A minibinder against an archaeal K Homology domain-containing protein

A tryptophan in the C-terminal tail is the most distinctive residue of this site on an archaeal K Homology domain-containing protein. Nearby lie exposed helical leucines and prolines, acidic loops and an arginine-bearing strand. All structures here were generated by a model, and all binding effects were predicted from them, not measured.

Target sequence: MRVRRLRIPKERIGSVIGPDGEVKNRLEKETETEIDLDSETGEVIVKSSEEKPLQALAACDIIKAVGRGFSPEHAFNLLDDDMYLEVIDITRYTGGSEKAKSRLKGRVIGRGGRTRQAIEENAEVFVSIYGKSIAIIGGPERLQIAREAIAMLLDGAPHSAVYKFLEQKRRELKKRPDLWKK

Starting binder, 63 residues: MTFEKVQELLLQAVKKHGLEKRAKKYPALFEHIAKNYYRYYPEEEDDEKVFNAIDKHLNEKFN

Predicted starting complex, target first:
């Protein structure tokens, strides 16, 4: 029996439980885990056997994704072993300033959500901006594209350069489908 | 065990399954596989246990 601990914002615990416990129940069933949640602290304990290590990690990553603002529906994509979660800590770019953090989040979201949408559509990922982080769910190469686009934005690159990069990568993905899956 | 050791075990499994060209072509995929096994086994000292888990994974995925 292995025990893993993680913490999510306590206001997100309800989303991990879901209506009538449906999200938690599905998560435990699909990953063969036992999940204990503390709504007062945001602590989560995931207990699993050692027989299916990546399913246990998937449970942890799904919970983390919900904690980073993803809907359970989007987070459950992580049950697919070809789908991965990456979390970018914005504070590494700001040195802790709340003004700088808010400004950088605004750059990634863009006017009317346009920039976030462009990243999601061109890289074929899900993006969530929540608290101190920008989180991404997607396949390995698609994640790398999204991470680079977001890093460009966080480093102050013009949005036009980011869109040009995304369009180039979208064209490259169409020429080279996910051959490693097949 | 260290991330470096997990990468060595993954490389051994890649070679066993003849996946060297695929690993060079899709490095992001294999980087994520290595990271996941490192995250799961950070204090594990039994190299064979970790190799067997990776070996089974590659067999099922690339069979």
């Amino acid at each position: 029996m292995r025990v893993r601990r993680l913490r999510i914002p306590k206001e997100r615990i309800g989303s991990v439980i879901g209506p009538d416990g449906e999200v938690k129940n599905r998560l435990e069933k699909e990953t063969e885990t036992e999940i204990d949640l503390d709504s007062e602290t945001g602590e989560v304990i995931v207990k699993s056997s050692e027989e299916k290590p990546l399913q246990a990690l998937a449970a942890c990553d799904i919970i983390k994704a919900v904690g980073r603002g993803f809907s359970p529906e989007h987070a459950f994509n992580l049950l697919d072993d070809d789908m991965y979660l990456e979390v970018i800590d914005i504070t590494r770019y700001t040195g802790g300033s709340e003004k700088a953090k808010s400004r950088l989040k605004g750059r990634v979201i863009g006017r009317g959500g346009r920039t976030r949408q462009a990243i999601e559509e061109n890289a074929e990922v899900f993006v969530s901006i929540y608290g101190k982080s920008i989180a991404i769910i997607g396949g390995p190469e698609r994640l790398q594209i999204a991470r680079e686009a977001i890093a460009m934005l966080l480093d102050g690159a013009p949005h036009s350069a980011v869109y040009k990069f995304l369009e180039q990568k979208r064209r490259e993905l169409k020429k080279r489908p996910d051959l490693w899956k097949k | 065990m260290t991330f470096e050791k997990v990468q060595e075990l993954l490389l051994q499994a890649v070679k066993k399954h003849g996946l060297e060209k695929r690993a060079k072509k899709y490095p992001a995929l294999f980087e994520h596989i290595a990271k996941n096994y490192y995250r799961y086994y950070p204090e594990e000292e039994d190299d064979e246990k970790v190799f067997n888990a990776i070996d089974k994974h590659l067999n099922e995925k690339f069979n």

The starting binder, the first reference, laid its third helix across target Pro140, Tyr84, Leu57 and Leu54. Its Tyr26 and Lys61 both met the target's tail tryptophan, Trp180.

Trial 1, Tyr26Arg + Tyr40Trp + Lys61Gln, ranked far lower. In the reference, binder Tyr26 lay against the target's tail, Tyr40 against target Arg2, Arg4, Pro53 and Leu57, and Lys61 formed salt bridges with target Asp81 and Asp82. The variant could not be placed reliably, and no single mutation could be blamed.

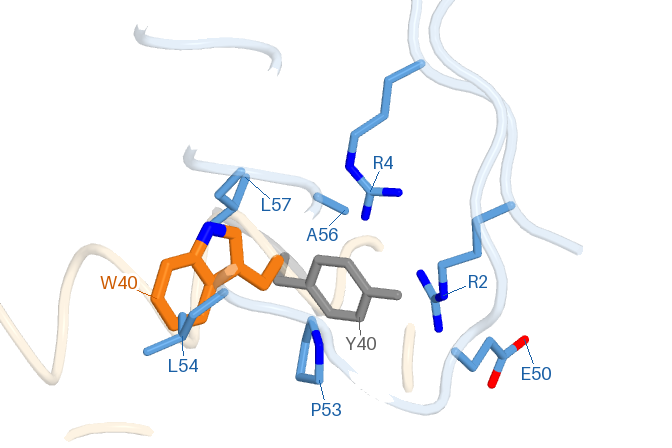
Tyr40Trp, overlaid on the earlier pose near target Arg2, Arg4 and Pro53, with the old side chain gray, the new one orange and target residues blue. These views use one predicted model apiece and draw its polar contacts as dashes; the text counts only contacts that most of the models share.

In trial 2, His32Tyr gave a better predicted binder and became the reference. The histidine, in the third helix, had rested on target Tyr84 and Pro140. Tyrosine kept those contacts, reached Leu143 and hydrogen-bonded to Glu86, while binder Ala28 and Glu31 picked up target Gln144. A longer ring with a polar tip seemed to suit a nonpolar patch edged by an acid.

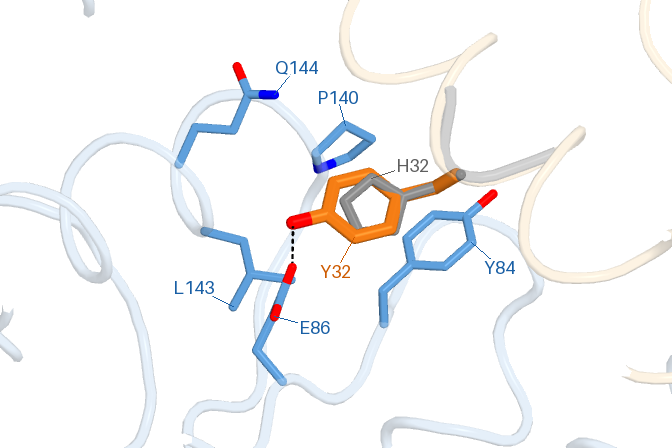
His32Tyr among target Tyr84, Glu86, Pro140 and Leu143.

Tyr32Val, in trial 3, was predicted to be very damaging. Valine touched only target Tyr84, giving up Glu86, Pro140 and Leu143, and binder Tyr26 lost target Trp180. This short, branched side chain was probably unable to span the patch.

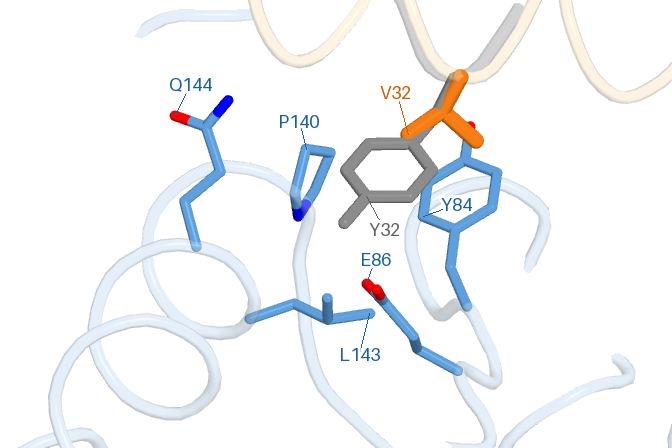
Tyr32Val with target Tyr84, Glu86, Pro140 and Leu143.

Trial 4 tested Asn36Glu, a poorer predicted binder. One helical turn beyond Tyr32, the asparagine had rested on target Leu57. Glutamate added Leu54 and Tyr84 but found no salt-bridge partner, so placing a charge against these largely nonpolar residues may have cost more than the packing returned.

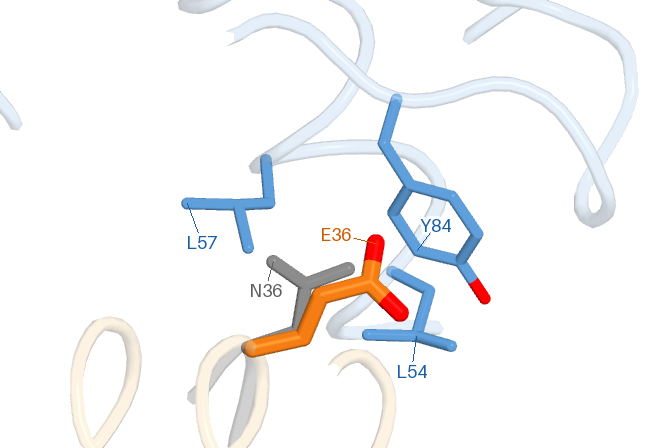
Asn36Glu beside target Leu54, Leu57 and Tyr84.

With Asn36Arg, trial 5 was much less likely to bind, by the model. Arginine left target Leu57, lay against Leu54, Asp81 and Tyr84, and hydrogen-bonded to the backbone of Asp81 and Met83. Since both charges fared badly, the position appeared to prefer a compact, neutral residue.

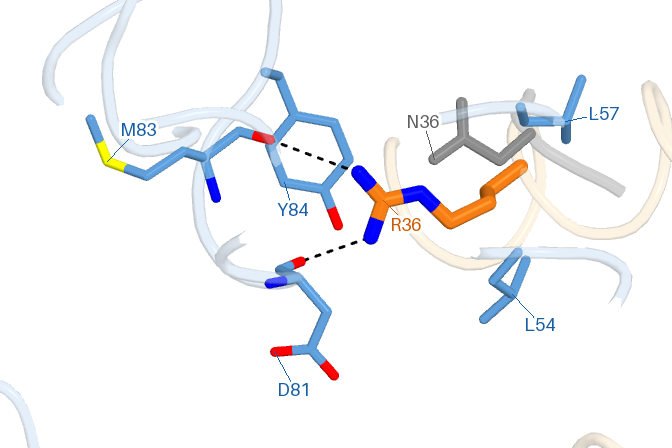
Asn36Arg with target Leu57, Asp81, Met83 and Tyr84.

Trial 6 made Lys61Glu, which ranked far lower. The lysine, in the binder's fourth helix, had paired with target Asp81 and Asp82. No dependable arrangement emerged for the variant, but a carboxylate facing that acidic loop would be expected to turn attraction into repulsion.

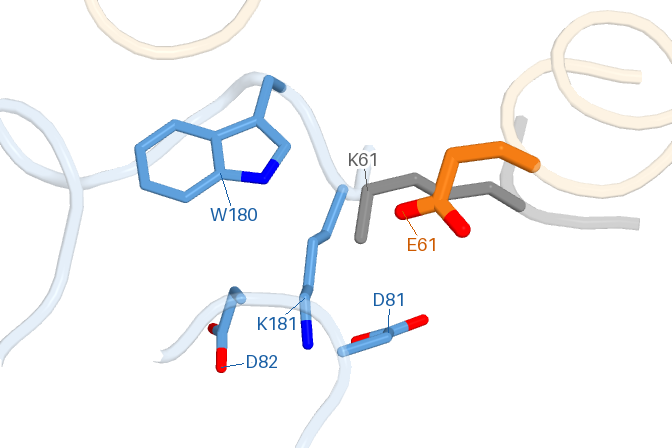
Lys61Glu near target Asp81, Asp82 and Trp180.

Trial 7, Tyr26Phe + Leu29Ile + Asn36Lys, was predicted to bind much more weakly. The old residues at binder positions 26 and 29 had both touched target Trp180, and neither replacement did, although both contacted Leu179. Binder Lys36 traded target Leu57 for Leu54 and Tyr84. Losing the tryptophan and introducing a charge at 36 were both plausible causes, but they could not be separated.

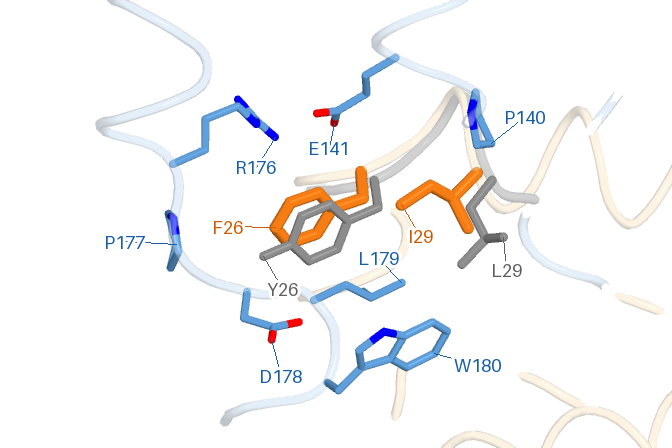
Tyr26Phe + Leu29Ile with target Pro140, Leu179 and Trp180.

Lys49Leu made trial 8 a poorer predicted binder. The fourth-helix lysine had formed a salt bridge with target Glu50 while sitting near the like-charged Arg2. Leucine made no lasting contact with the target, suggesting that the bridge was worth more than relief from that repulsion.

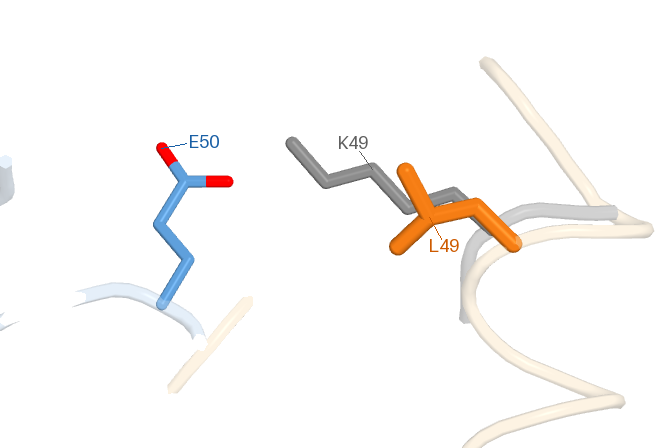
Lys49Leu beside target Glu50.

In trial 9, Tyr26Trp + Tyr40Glu + Tyr41Val ranked far lower. Binder Glu40 formed salt bridges with target Arg2 and Arg4 but lacked the tyrosine's packing on Leu57 and its hydrogen bond to the Ser49 backbone. Binder Trp26 missed target Trp180, Val41 lost a marginal contact, and Lys49 no longer paired with target Glu50. The new charge pairs apparently could not offset the combined losses.

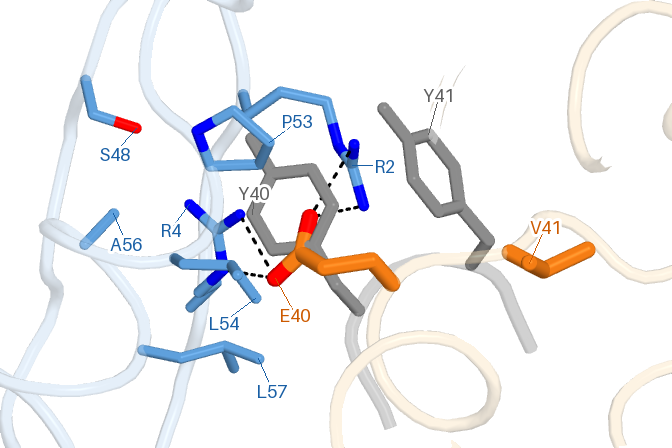
Tyr40Glu + Tyr41Val near target Arg2, Arg4, Pro53 and Leu57.

Tyr32Lys was predicted to be damaging in trial 10. Lysine still touched target Tyr84 and Pro140 and replaced the hydrogen bond to Glu86 with a salt bridge. However, it missed Leu143, and neighboring binder residues lost target Gln144. A flexible chain probably covered this patch less well than the tyrosine ring.

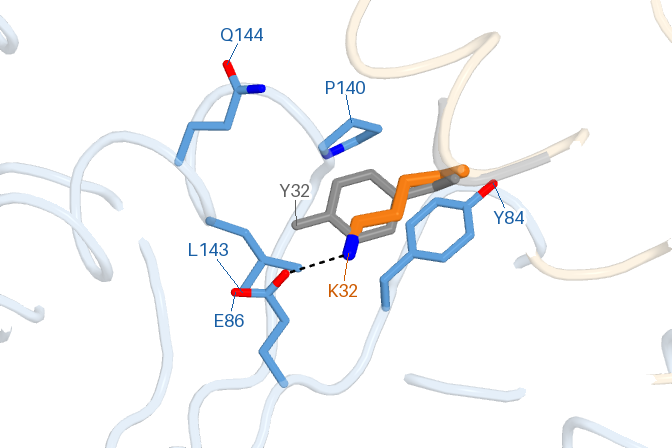
Tyr32Lys with target Tyr84, Glu86, Pro140 and Leu143.

Trial 11, Leu29Asn, was more likely to bind, by the model, and became the reference. Early in the third helix, asparagine touched target Pro140 and Trp180 just as leucine had, so its own contacts did not explain the gain. Binder Arg22 and Phe30 now also met Trp180, and Arg22 reached target Lys182. The smaller side chain may have let the tail settle closer.

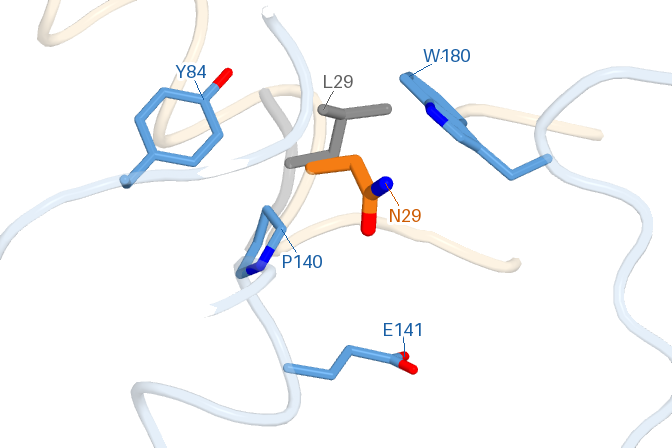
Leu29Asn with target Pro140 and Trp180.

Trial 12 introduced Ala28Asp, which was predicted to bind more weakly. The neighboring binder position had held an alanine against target Pro140 and Glu141. Aspartate kept only Pro140, perhaps because the two acids repelled each other. A new hydrogen bond from binder Tyr32 to target Gln144 did not compensate.

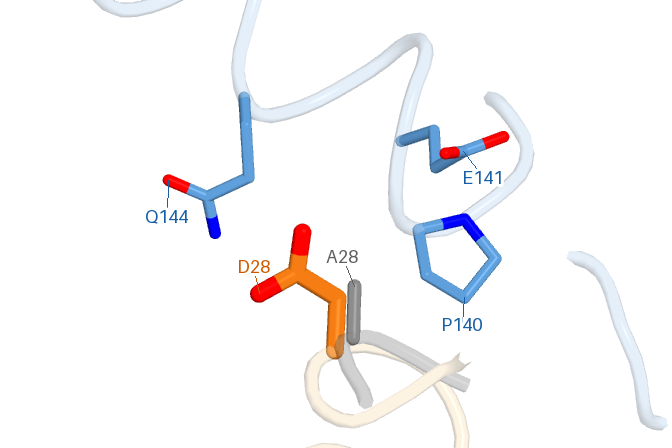
Ala28Asp beside target Pro140, Glu141 and Gln144.

Lys25Val + Lys61Glu + Phe62Tyr, trial 13, gave a far poorer predicted binder. In the reference, binder Lys25 made a backbone hydrogen bond to target Arg176, and Lys61 and Phe62 both touched target Trp180. The variant's position was too uncertain to interpret. The charge reversal at 61, harmful alone in trial 6, could have been enough.

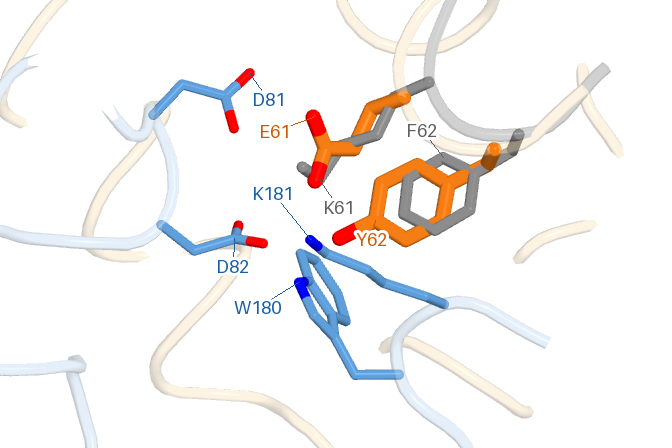
Lys61Glu + Phe62Tyr, overlaid on the earlier pose near target Asp81, Asp82 and Trp180.

In trial 14, Tyr26Glu was predicted to be severely damaging. This loop tyrosine had packed against target Arg176, Leu179 and Trp180 and hydrogen-bonded to the backbone of Pro177 and Leu179. Glutamate retained only the Leu179 contacts and sat close to the negative Asp178. Lost ring packing and charge repulsion probably both contributed.

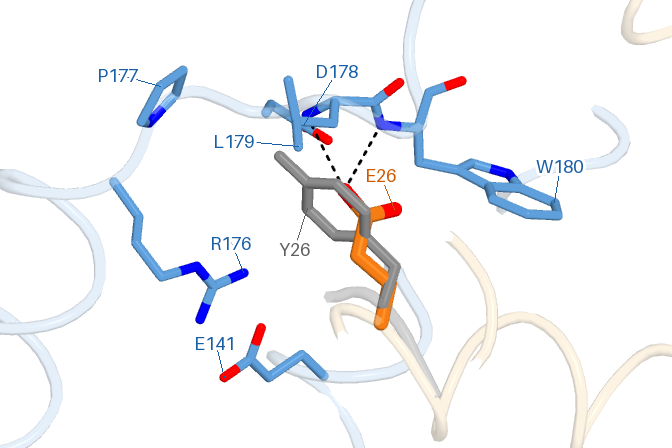
Tyr26Glu with target Arg176, Asp178, Leu179 and Trp180.

Trial 15 applied Lys61Glu alone to the Asn29 reference, and it ranked far lower. The model again found no convincing way to seat the binder without the lysine, which had bridged to target Asp81 and Asp82 and lain against Trp180. The added tail contacts of this reference evidently did not rescue the reversal.

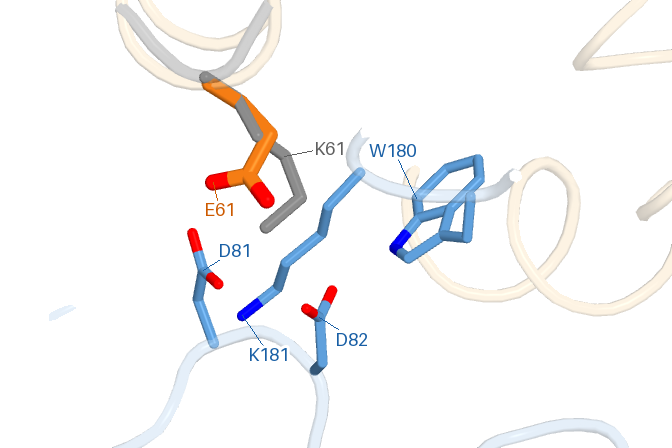
Lys61Glu, overlaid on the earlier pose near target Asp81, Asp82 and Trp180.

Arg22Lys, in trial 16, was predicted to be tolerated, ranking about level, and the reference stayed unchanged. The second-helix arginine had touched target Trp180 and Lys182 and hydrogen-bonded to the Trp180 backbone. Lysine lay against Leu179 instead. Binder Tyr26 and Asn29 also lost Trp180, while Asn29 and Phe30 gained Leu179 and Glu44 paired with target Arg2, so losses and gains may have balanced.

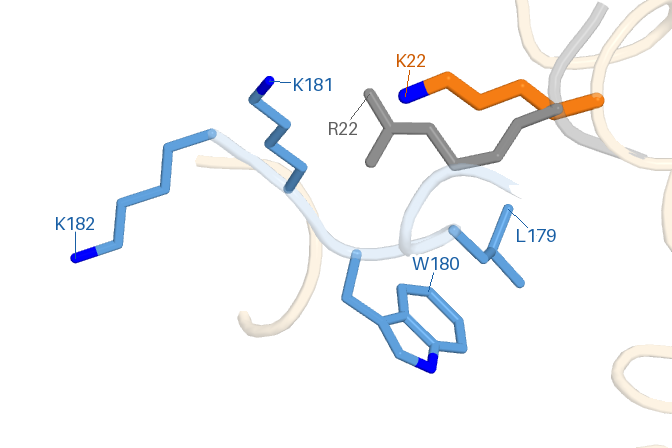
Arg22Lys beside target Leu179, Trp180 and Lys182.

Trial 17, Arg22Lys + Tyr37Phe + Glu60Arg, was predicted to be advantageous and became the reference. Here binder Lys22 kept the packing on target Trp180 and hydrogen-bonded to the backbone of Leu179, Trp180 and Lys182. Binder Phe37 rested on target Leu54 as tyrosine had, and position 60 made no consistent contact before or after. Arg22Lys alone had been neutral, so the gain probably involved one or both of the other mutations, though the contacts did not show how.

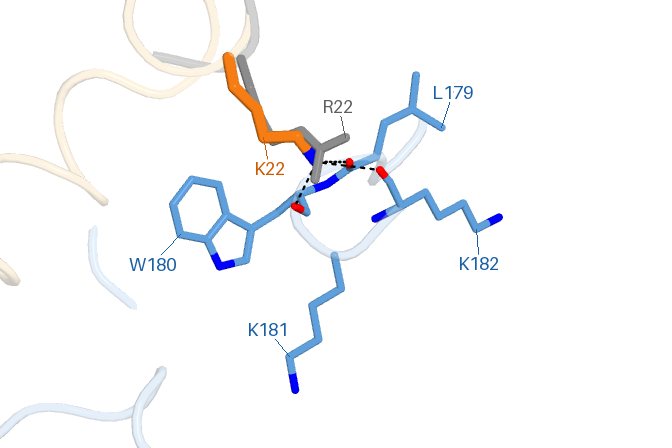
Arg22Lys with target Leu179, Trp180, Lys181 and Lys182.

With Arg39Lys, trial 18 ranked lower. Late in the third helix, both side chains touched target Leu57, formed a salt bridge with Asp61 and sat near the like-charged Lys64. The contacts left the drop unexplained, although arginine's broader charged group may engage the aspartate better.

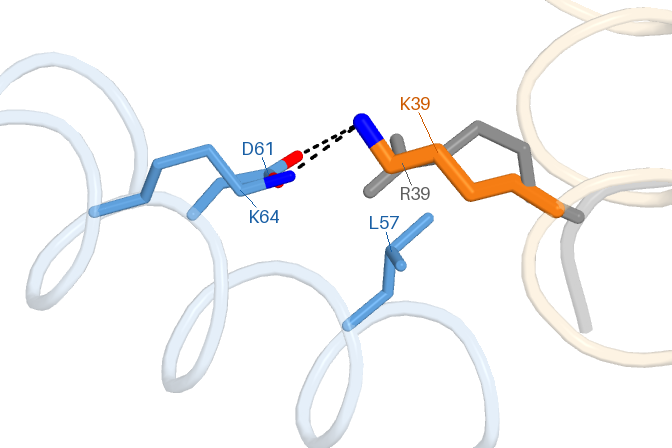
Arg39Lys beside target Leu57, Asp61 and Lys64.

The best design was that of trial 17, carrying Arg22Lys + Leu29Asn + His32Tyr + Tyr37Phe + Glu60Arg. It ranked far higher than the start, and its interface was predicted with confidence.

Final binder: MTFEKVQELLLQAVKKHGLEKKAKKYPANFEYIAKNFYRYYPEEEDDEKVFNAIDKHLNRKFN

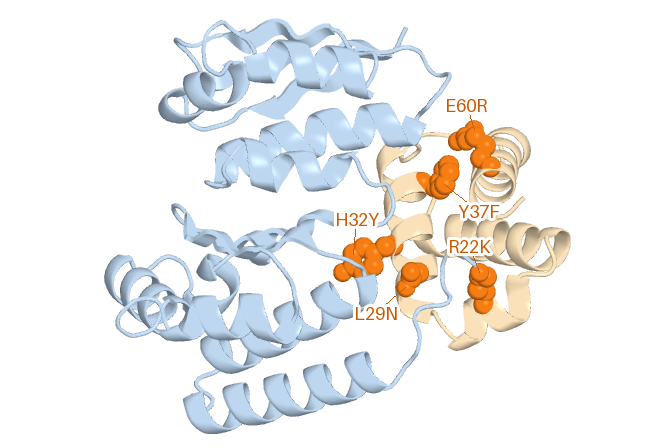
The final complex, with the target pale blue, the binder pale orange and side chains that differ from the start as orange spheres.

The predictions favored a binder that surrounded the target's tail around Trp180, with tyrosine at binder position 26, asparagine over leucine at 29, lysine or arginine at 22, and phenylalanines at 30 and 62. They favored Tyr32 for covering target Tyr84, Pro140 and Leu143 while hydrogen-bonding to Glu86, and small, neutral residues at binder positions 28 and 36. Binder Phe37 and Tyr40 covered target Leu54 and the Arg2, Arg4 and Pro53 patch, although neither position was tested alone.

The model also favored positive binder residues opposite the target's acids: Lys61 above all, facing Asp81 and Asp82, then Lys49 facing Glu50 and Arg39 facing Asp61. It disfavored acids at binder positions 26, 28 and 61, either charge at 36, and valine or lysine in place of the ring at 32.